User: What is the target, and where does the binder sit?

Model: It is a STAS/SEC14 domain-containing protein from Hymenobacter. A 65-residue minibinder lays two helices across a largely helical, nonpolar patch of it. All structures and binding effects here come from computation, not measurement.

User: These are the sequences.

Target: MTTATPRLYFKNALGCLYGHPDGYALIRFNAGTPKPAELQALFTQVRRLLELNRWHRFLTDQRLLAPCTPAEVAWIVTHWRDTAAEHPDGLYGAVVMSHNVFTRLVMGQIVQEANVGSMHFRRFETEAEATAWIEHVG

Starting binder: GAERLAAIFQPRWERIRKAVEKKEEREEEDDDDDDDESREEFMEQLVQEMRAFFRYIMSAVAAAQ

Modelled complex:
């Protein structure tokens, strides 16, 4: 049984990105309205962290995340499609759903559009459920 | 490209977001059957609008690639 702590890799106003000792990226979004530059920087660092460690799994904690704009949504879907192309054997993303109803609605559509080819998004009500799933996939 | 199309849809997006958030804020214990049906129809309409928006944006992104 390991109690090793996730290791901070990158942070900005939008959130924190950690490397988890069990071999996945962990993203914790802060409260507040996303800005395009912060969003792009954070998601780009997720892609790099996965590449650096040859990991194929990530967990995003969106409980505090506020709704994105349409331009941000388009960028996010394109980003995950591009990232998944680098992971032909599977890229697995667990999402702990936001408390904000509109953010949950938007994320449902993002999942639907990004869940193609090797990309496997799944949404969860709790971090415990998301963690259990991410630790068994991949 | 996709940024210009997203900007065109921005006002509609904001109206949808505000409507969803306002409906959520009106969740007092005054529920009846009519209120539940109207809420479900409202949410279904918003989902259809968002699907159309996503389909259009992703089509434009694919055409640019």
């Amino acid at each position: 049984m390991t109690t090793a702590t996730p290791r901070l890799y990158f942070k900005n106003a939008l959130g924190c990105l950690y490397g988890h000792p069990d071999g996945y990226a962990l993203i914790r979004f802060n409260a507040g309205t996303p800005k395009p530059a912060e969003l792009q920087a954070l998601f780009t660092q997720v892609r790099r962290l996965l590449e650096l460690n040859r990991w194929h799994r990530f967990l995003t904690d969106q409980r505090l995340l506020a709704p994105c704009t349409p331009a941000e949504v388009a960028w996010i879907v394109t980003h995950w499609r591009d990232t998944a192309a680098e992971h032909p054997d599977g890229l697995y993303g667990a999402v702990v759903m936001s408390h904000n109803v509109f953010t949950r609605l938007v994320m449902g559509q993002i999942v639907q559009e990004a869940n193609v080819g090797s990309m496997h998004f799944r949404r969860f009500e709790t971090e415990a459920e998301a963690t259990a799933w991410i630790e068994h996939v991949g | 490209g996709a940024e210009r199309l997203a900007a065109i849809f921005q006002p509609r997006w904001e109206r949808i977001r505000k409507a969803v958030e306002k409906k959520e804020e009106r969740e007092e214990e005054d529920d009846d059957d009519d209120d539940d049906e109207s809420r479900e129809e409202f949410m279904e309409q918003l989902v259809q609008e968002m699907r159309a928006f996503f389909r259009y944006i992703m089509s434009a992104v694919a055409a640019a690639q």

How do they meet?

Model: Binder helix 1 runs past target Pro70, Val101 and Phe102, and helix 2 past Val77, Gln109 and Glu113. Throughout, residues numbered up to 65 are the binder's, and higher numbers are the target's. Each step is compared with the reference, the best design so far.

User: The first step is M50K with R51H. Met50 rests on Phe102, Leu105, Val106 and Gln109, while Arg51 grazes Gln109 and Gln112. Is the variant a stronger binder?

Model: No, it is predicted to be weaker, with no reliable placement. Lysine probably brings charge into a greasy patch, though histidine may contribute.

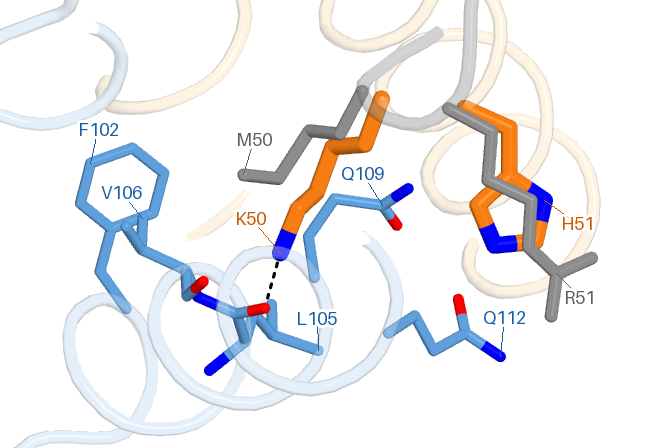
M50K and R51H near target Phe102, Leu105, Val106, Gln109 and Gln112, with old side chains gray, new ones orange and target residues blue. Throughout, dashed lines are the polar contacts of just the one model drawn; a bond that most other predictions lack is treated as absent in the text.

User: Next are W13V, M50Y and M58V. Trp13 hydrogen-bonds to the Cys68 backbone and touches Thr69, Pro70, Val73, Phe102 and Val106. Met50 is as before, and Met58 meets Val77, Arg81 and Glu113. Is affinity likely to rise or fall?

Model: It is expected to fall, and the pose is uncertain. Valine cannot replace tryptophan's broad ring or its hydrogen bond, but any of the three could be responsible.

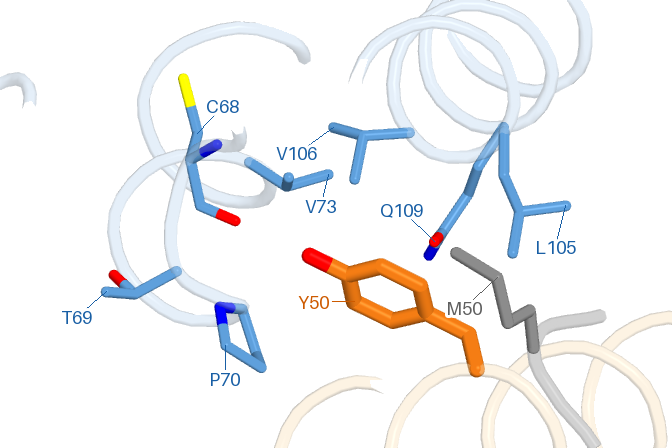
M50Y with target Val73, Leu105, Val106 and Gln109.

User: Are W13Q and R51F, replacing that same tryptophan and the lightly touching arginine, favourable?

Model: Unfavourable, by prediction, and no dependable pose emerges. Glutamine can donate a hydrogen bond but presumably lacks the nonpolar surface needed here. Phe51's share is unknown.

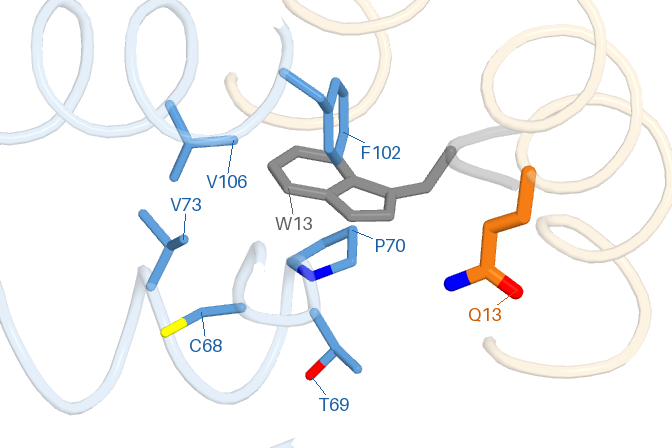
W13Q with target Cys68, Pro70, Val73 and Phe102.

User: Ala6 touches Pro70 and Ala71, and Val20 touches Val101, Phe102 and Leu105. Would A6W with V20F bind any differently?

Model: Yes, more weakly in the model, which finds no clear arrangement. Large rings may crowd places where small side chains already reach the target.

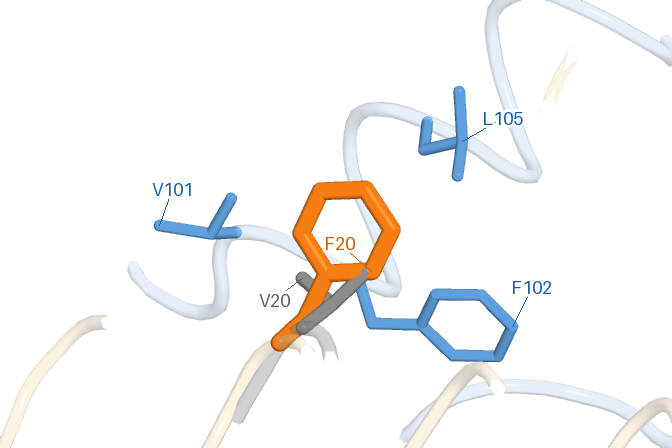
V20F with target Val101, Phe102 and Leu105.

User: Gln10 touches Pro70, Ile16 brushes Phe102, and Val20 has the contacts just described. Do Q10V, I16A and V20P make a stronger binder?

Model: No, a weaker one is predicted, without a trustworthy pose. Proline disrupts helical hydrogen bonding, making it a plausible but unproven cause.

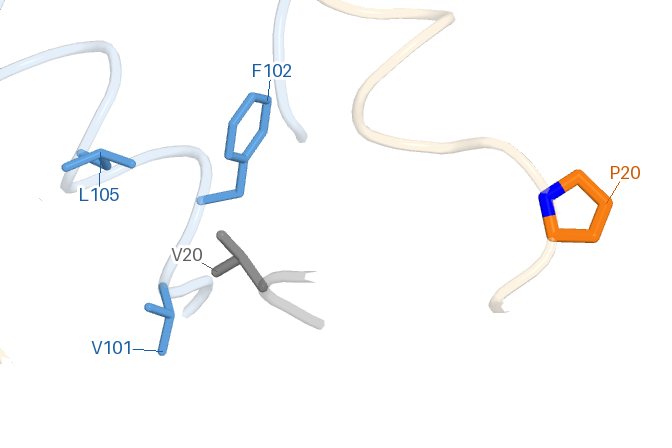
V20P, overlaid on the earlier pose, with target Val101, Phe102 and Leu105.

User: Does Q10F alone, replacing the glutamine against Pro70, gain or lose affinity?

Model: Likely neither; predicted affinity holds. Phe10 touches Thr69 as well as Pro70, but this edge position seems to gain little from a ring. The reference stays.

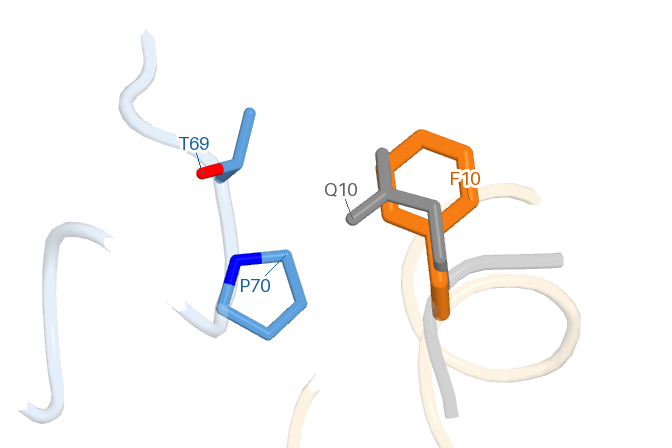
Q10F with target Thr69 and Pro70.

User: Val61 only skims Thr78. Is V61L favourable?

Model: It looks neutral in the prediction. Leu61 settles against Ala74, perhaps exchanging one minor contact for another, and is not kept.

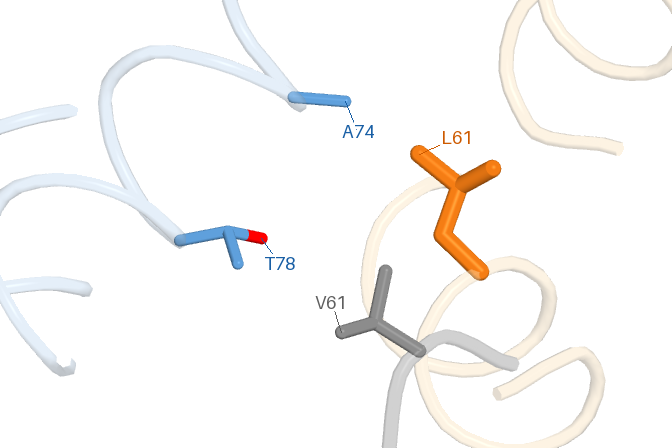
V61L with target Ala74 and Thr78.

User: Phe54 lies against Val73, Gln109, Ile110 and Glu113. Would F54V change binding?

Model: Yes, it is predicted to bind far more strongly, and becomes the reference. Val54 keeps only Gln109 and Ile110, yet Glu21 gains a hydrogen bond to Asn100, Met58 reaches Ala114, and Val61 reaches Val77. The ring may have been propping the binder away from the surface.

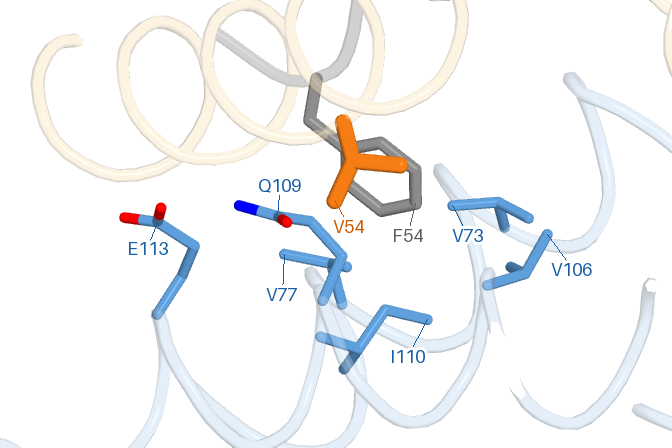
F54V with target Val73, Gln109, Ile110 and Glu113.

User: Glu24 contacts Val101, and Arg51 now rests on Gln109. Is the E24K, R51M variant stronger?

Model: No, it is modelled as far weaker, with no settled pose. Lysine might be repelled by nearby Arg104, but the loss of Arg51 could also matter.

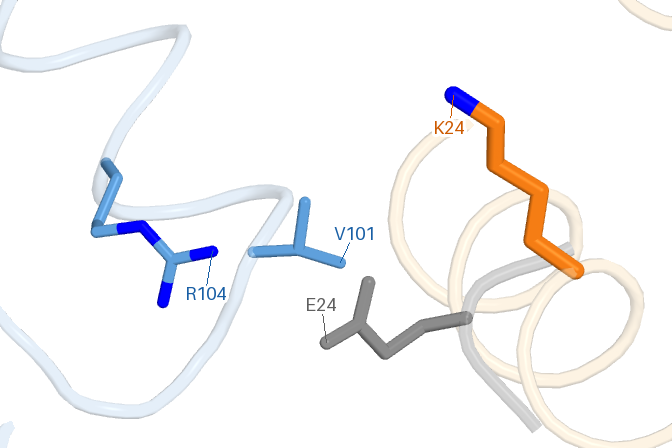
E24K, overlaid on the earlier pose, with target Val101 and Arg104.

User: Trp13 still holds the Cys68 backbone and its nonpolar neighbours. Does W13N gain or lose affinity?

Model: A large loss is predicted, and the binder cannot be placed reliably. This isolates the tryptophan. As with valine and glutamine, a smaller side chain probably cannot bridge Pro70 and Phe102.

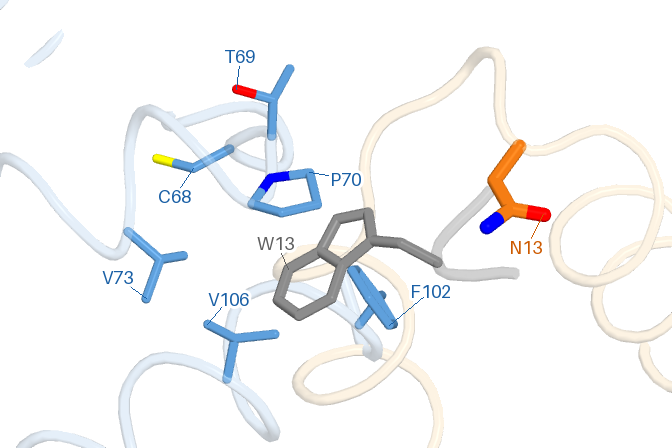
W13N, overlaid on the earlier pose, with target Cys68, Pro70 and Phe102.

User: Glu24 touches Val101, and Phe53 touches Pro70. Are E24N and F53L favourable?

Model: Together they are computed to be neutral, and neither is kept. Asn24 retains Val101, while Leu53 has no lasting contact. Gains by Met58 and Val61 may offset losses at Ala6, Gln10 and Val54.

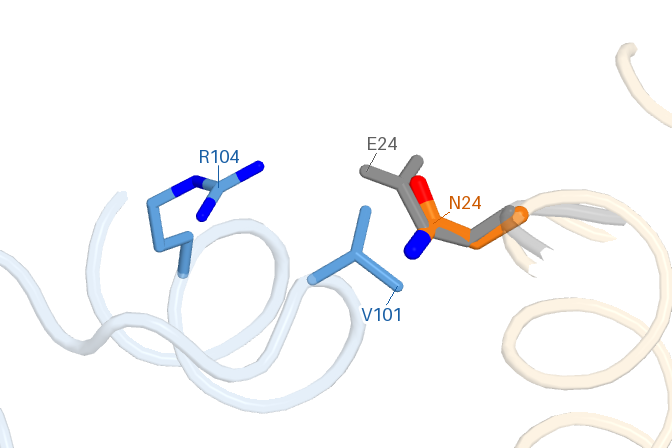
E24N with target Val101 and Arg104.

User: Arg55 lies on Glu113. Val61 now touches Val77, Thr78 and Arg81, with a backbone hydrogen bond to Arg81. Would R55Q with V61L bind differently?

Model: Yes, far more weakly, according to the prediction. Gln55 hydrogen-bonds to Glu113, but Leu61 merely grazes Ala74, and the Val54–Ile110 and Met58–Ala114 contacts vanish. Leucine was neutral earlier, when Val61 had little to lose. It may fit poorly now, although removing arginine's charge could also hurt.

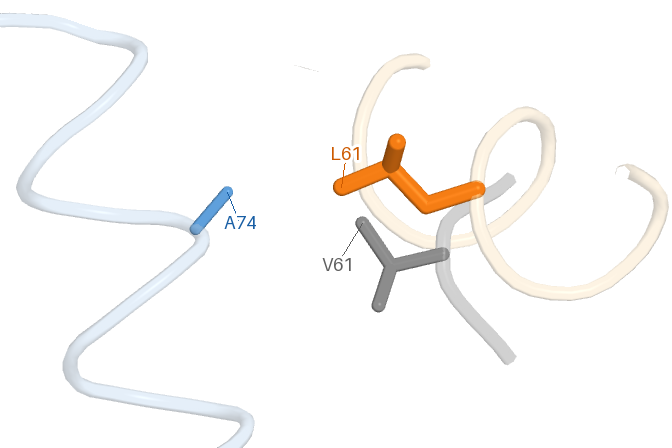
V61L near target Ala74, with the old binder overlaid on the new pose.

User: Ala2 just brushes Ala74, as Ala62 does Arg81. Do A2V and A62M make a stronger binder?

Model: Yes, stronger by prediction, and both enter the reference. Val2 still hardly meets Ala74, whereas Met62 lies against Arg81. Its longer reach is the likelier explanation, though neither substitution is assessed alone.

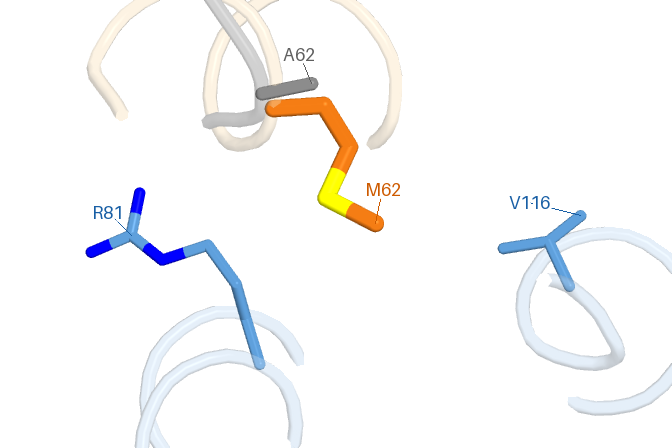
A62M with target Arg81 and Val116.

User: Val20 touches Val101 and Phe102, Glu21 hydrogen-bonds to Asn100, and Phe53 touches Pro70. How does affinity respond to V20I, E21H and F53L?

Model: It is expected to drop sharply. Ile20 keeps both partners, but His21 and Leu53 lose theirs, and helix 2 contacts rearrange. Since F53L was tolerated alongside E24N, the missing Asn100 bond is a reasonable suspect.

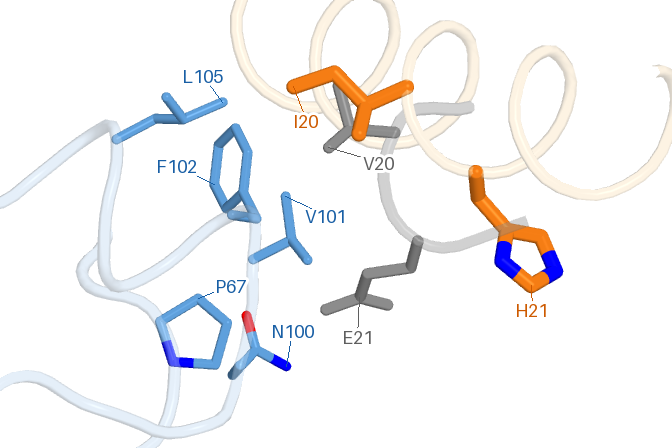
V20I and E21H with target Asn100, Val101 and Phe102.

User: Arg17 lies on Pro67 and Phe102, Glu21 bonds to Asn100, and Val61 meets Val77, Thr78 and Arg81. Are R17F, E21V and V61M favourable?

Model: They are predicted to be strongly unfavourable, leaving no credible pose. Valine's side chain cannot bond to Asn100, but with three contacts altered, the cause stays open.

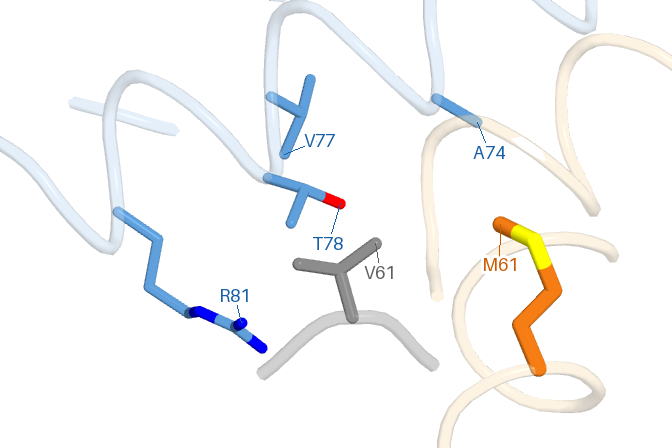
V61M, overlaid on the earlier pose, with target Val77, Thr78 and Arg81.

User: Ile16 skims Phe102, and Phe53 sits on Pro70. Would I16V with F53K bind differently?

Model: Yes, far more weakly in the model. Val16 meets Phe102, but Lys53 finds no stable partner, the binder shifts, and Met50 leaves Phe102 and Val106. Charge may be harder to accommodate at 53 than leucine was.

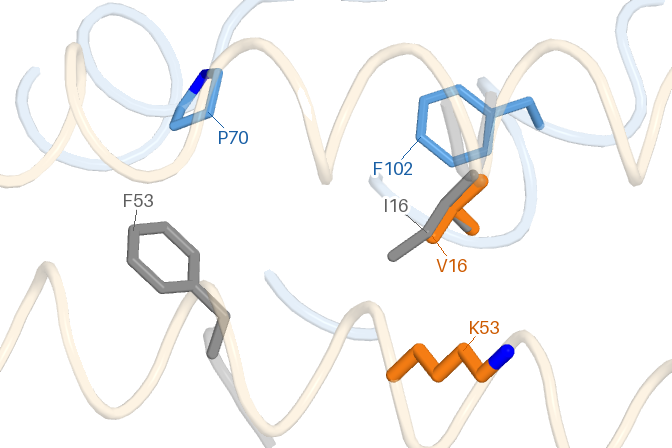
I16V and F53K with target Pro70 and Phe102.

User: Val2 grazes Ala74, Leu5 has no lasting target contact, and Met58 touches Val77, Glu113 and Ala114. Is the V2F, L5F, M58F variant stronger?

Model: Yes, it is predicted to be stronger and becomes the reference. Phe58 adds Trp80 and Ile110, Phe2 rests on Ala74, and Phe5 stays off the target. Phe53, Ile57 and Met62 also gain contacts. The ring at 58 plausibly fills a nonpolar hollow, but the credit belongs to the set.

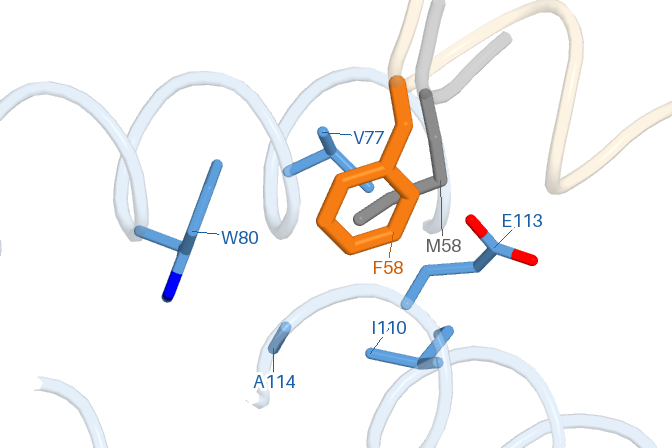
M58F with target Val77, Trp80, Ile110, Glu113 and Ala114.

User: Ile16 brushes Phe102, Val20 touches Val101 and Phe102, and Val61 meets Val77, Thr78 and Arg81. Do I16L, V20A and V61A gain or lose affinity?

Model: A large loss is predicted. Leu16 engages Phe102 and Leu105, and Arg55 forms a salt bridge with Glu113. However, Ala20 only skims Val101, Ala61 keeps just Arg81, and Phe58 and Met62 lose Trp80. The alanines probably leave gaps.

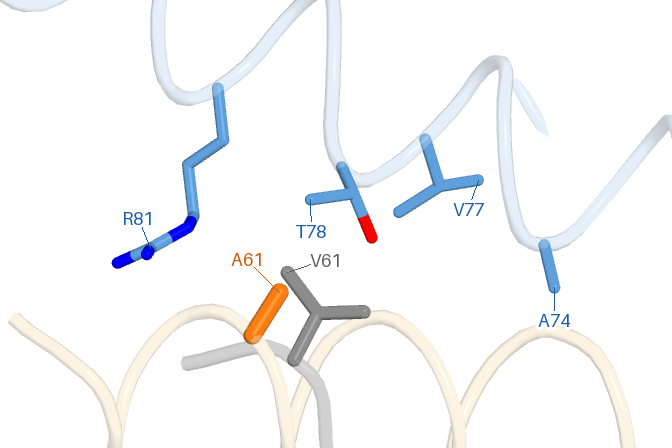
V61A with target Val77, Thr78 and Arg81.

User: Which design is best overall?

Model: The one carrying A2F, L5F, F54V, M58F and A62M. It is predicted to bind far better than the start, with a confidently modelled interface.

Final binder: GFERFAAIFQPRWERIRKAVEKKEEREEEDDDDDDDESREEFMEQLVQEMRAFVRYIFSAVMAAQ

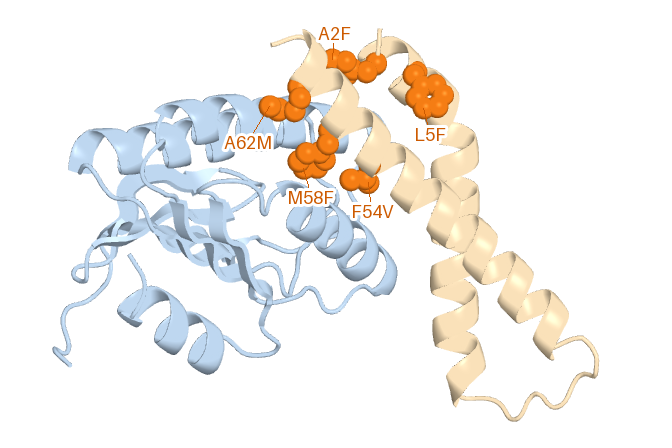
The final complex, with the target pale blue, the binder pale orange and side chains that differ from the start as orange spheres.

User: What does this target want from a binder?

Model: The predictions favour tryptophan at 13, bonding to the Cys68 backbone and spanning Pro70 to Phe102, and a compact valine at 54 against Gln109 and Ile110. Those preferences rest on single substitutions. Combined changes suggest valines at 20 and 61, a hydrogen-bonding glutamate at 21, nonpolar side chains at 50 and 53, an aromatic ring at 58 beside Trp80, and methionine at 62 along Arg81. Positions 10 and 24 show some tolerance.

The predictions argue against shrinking Trp13 or restoring a ring at 54 and, less certainly, against lysine at 24, 50 or 53, proline at 20, and large rings at 6 and 20.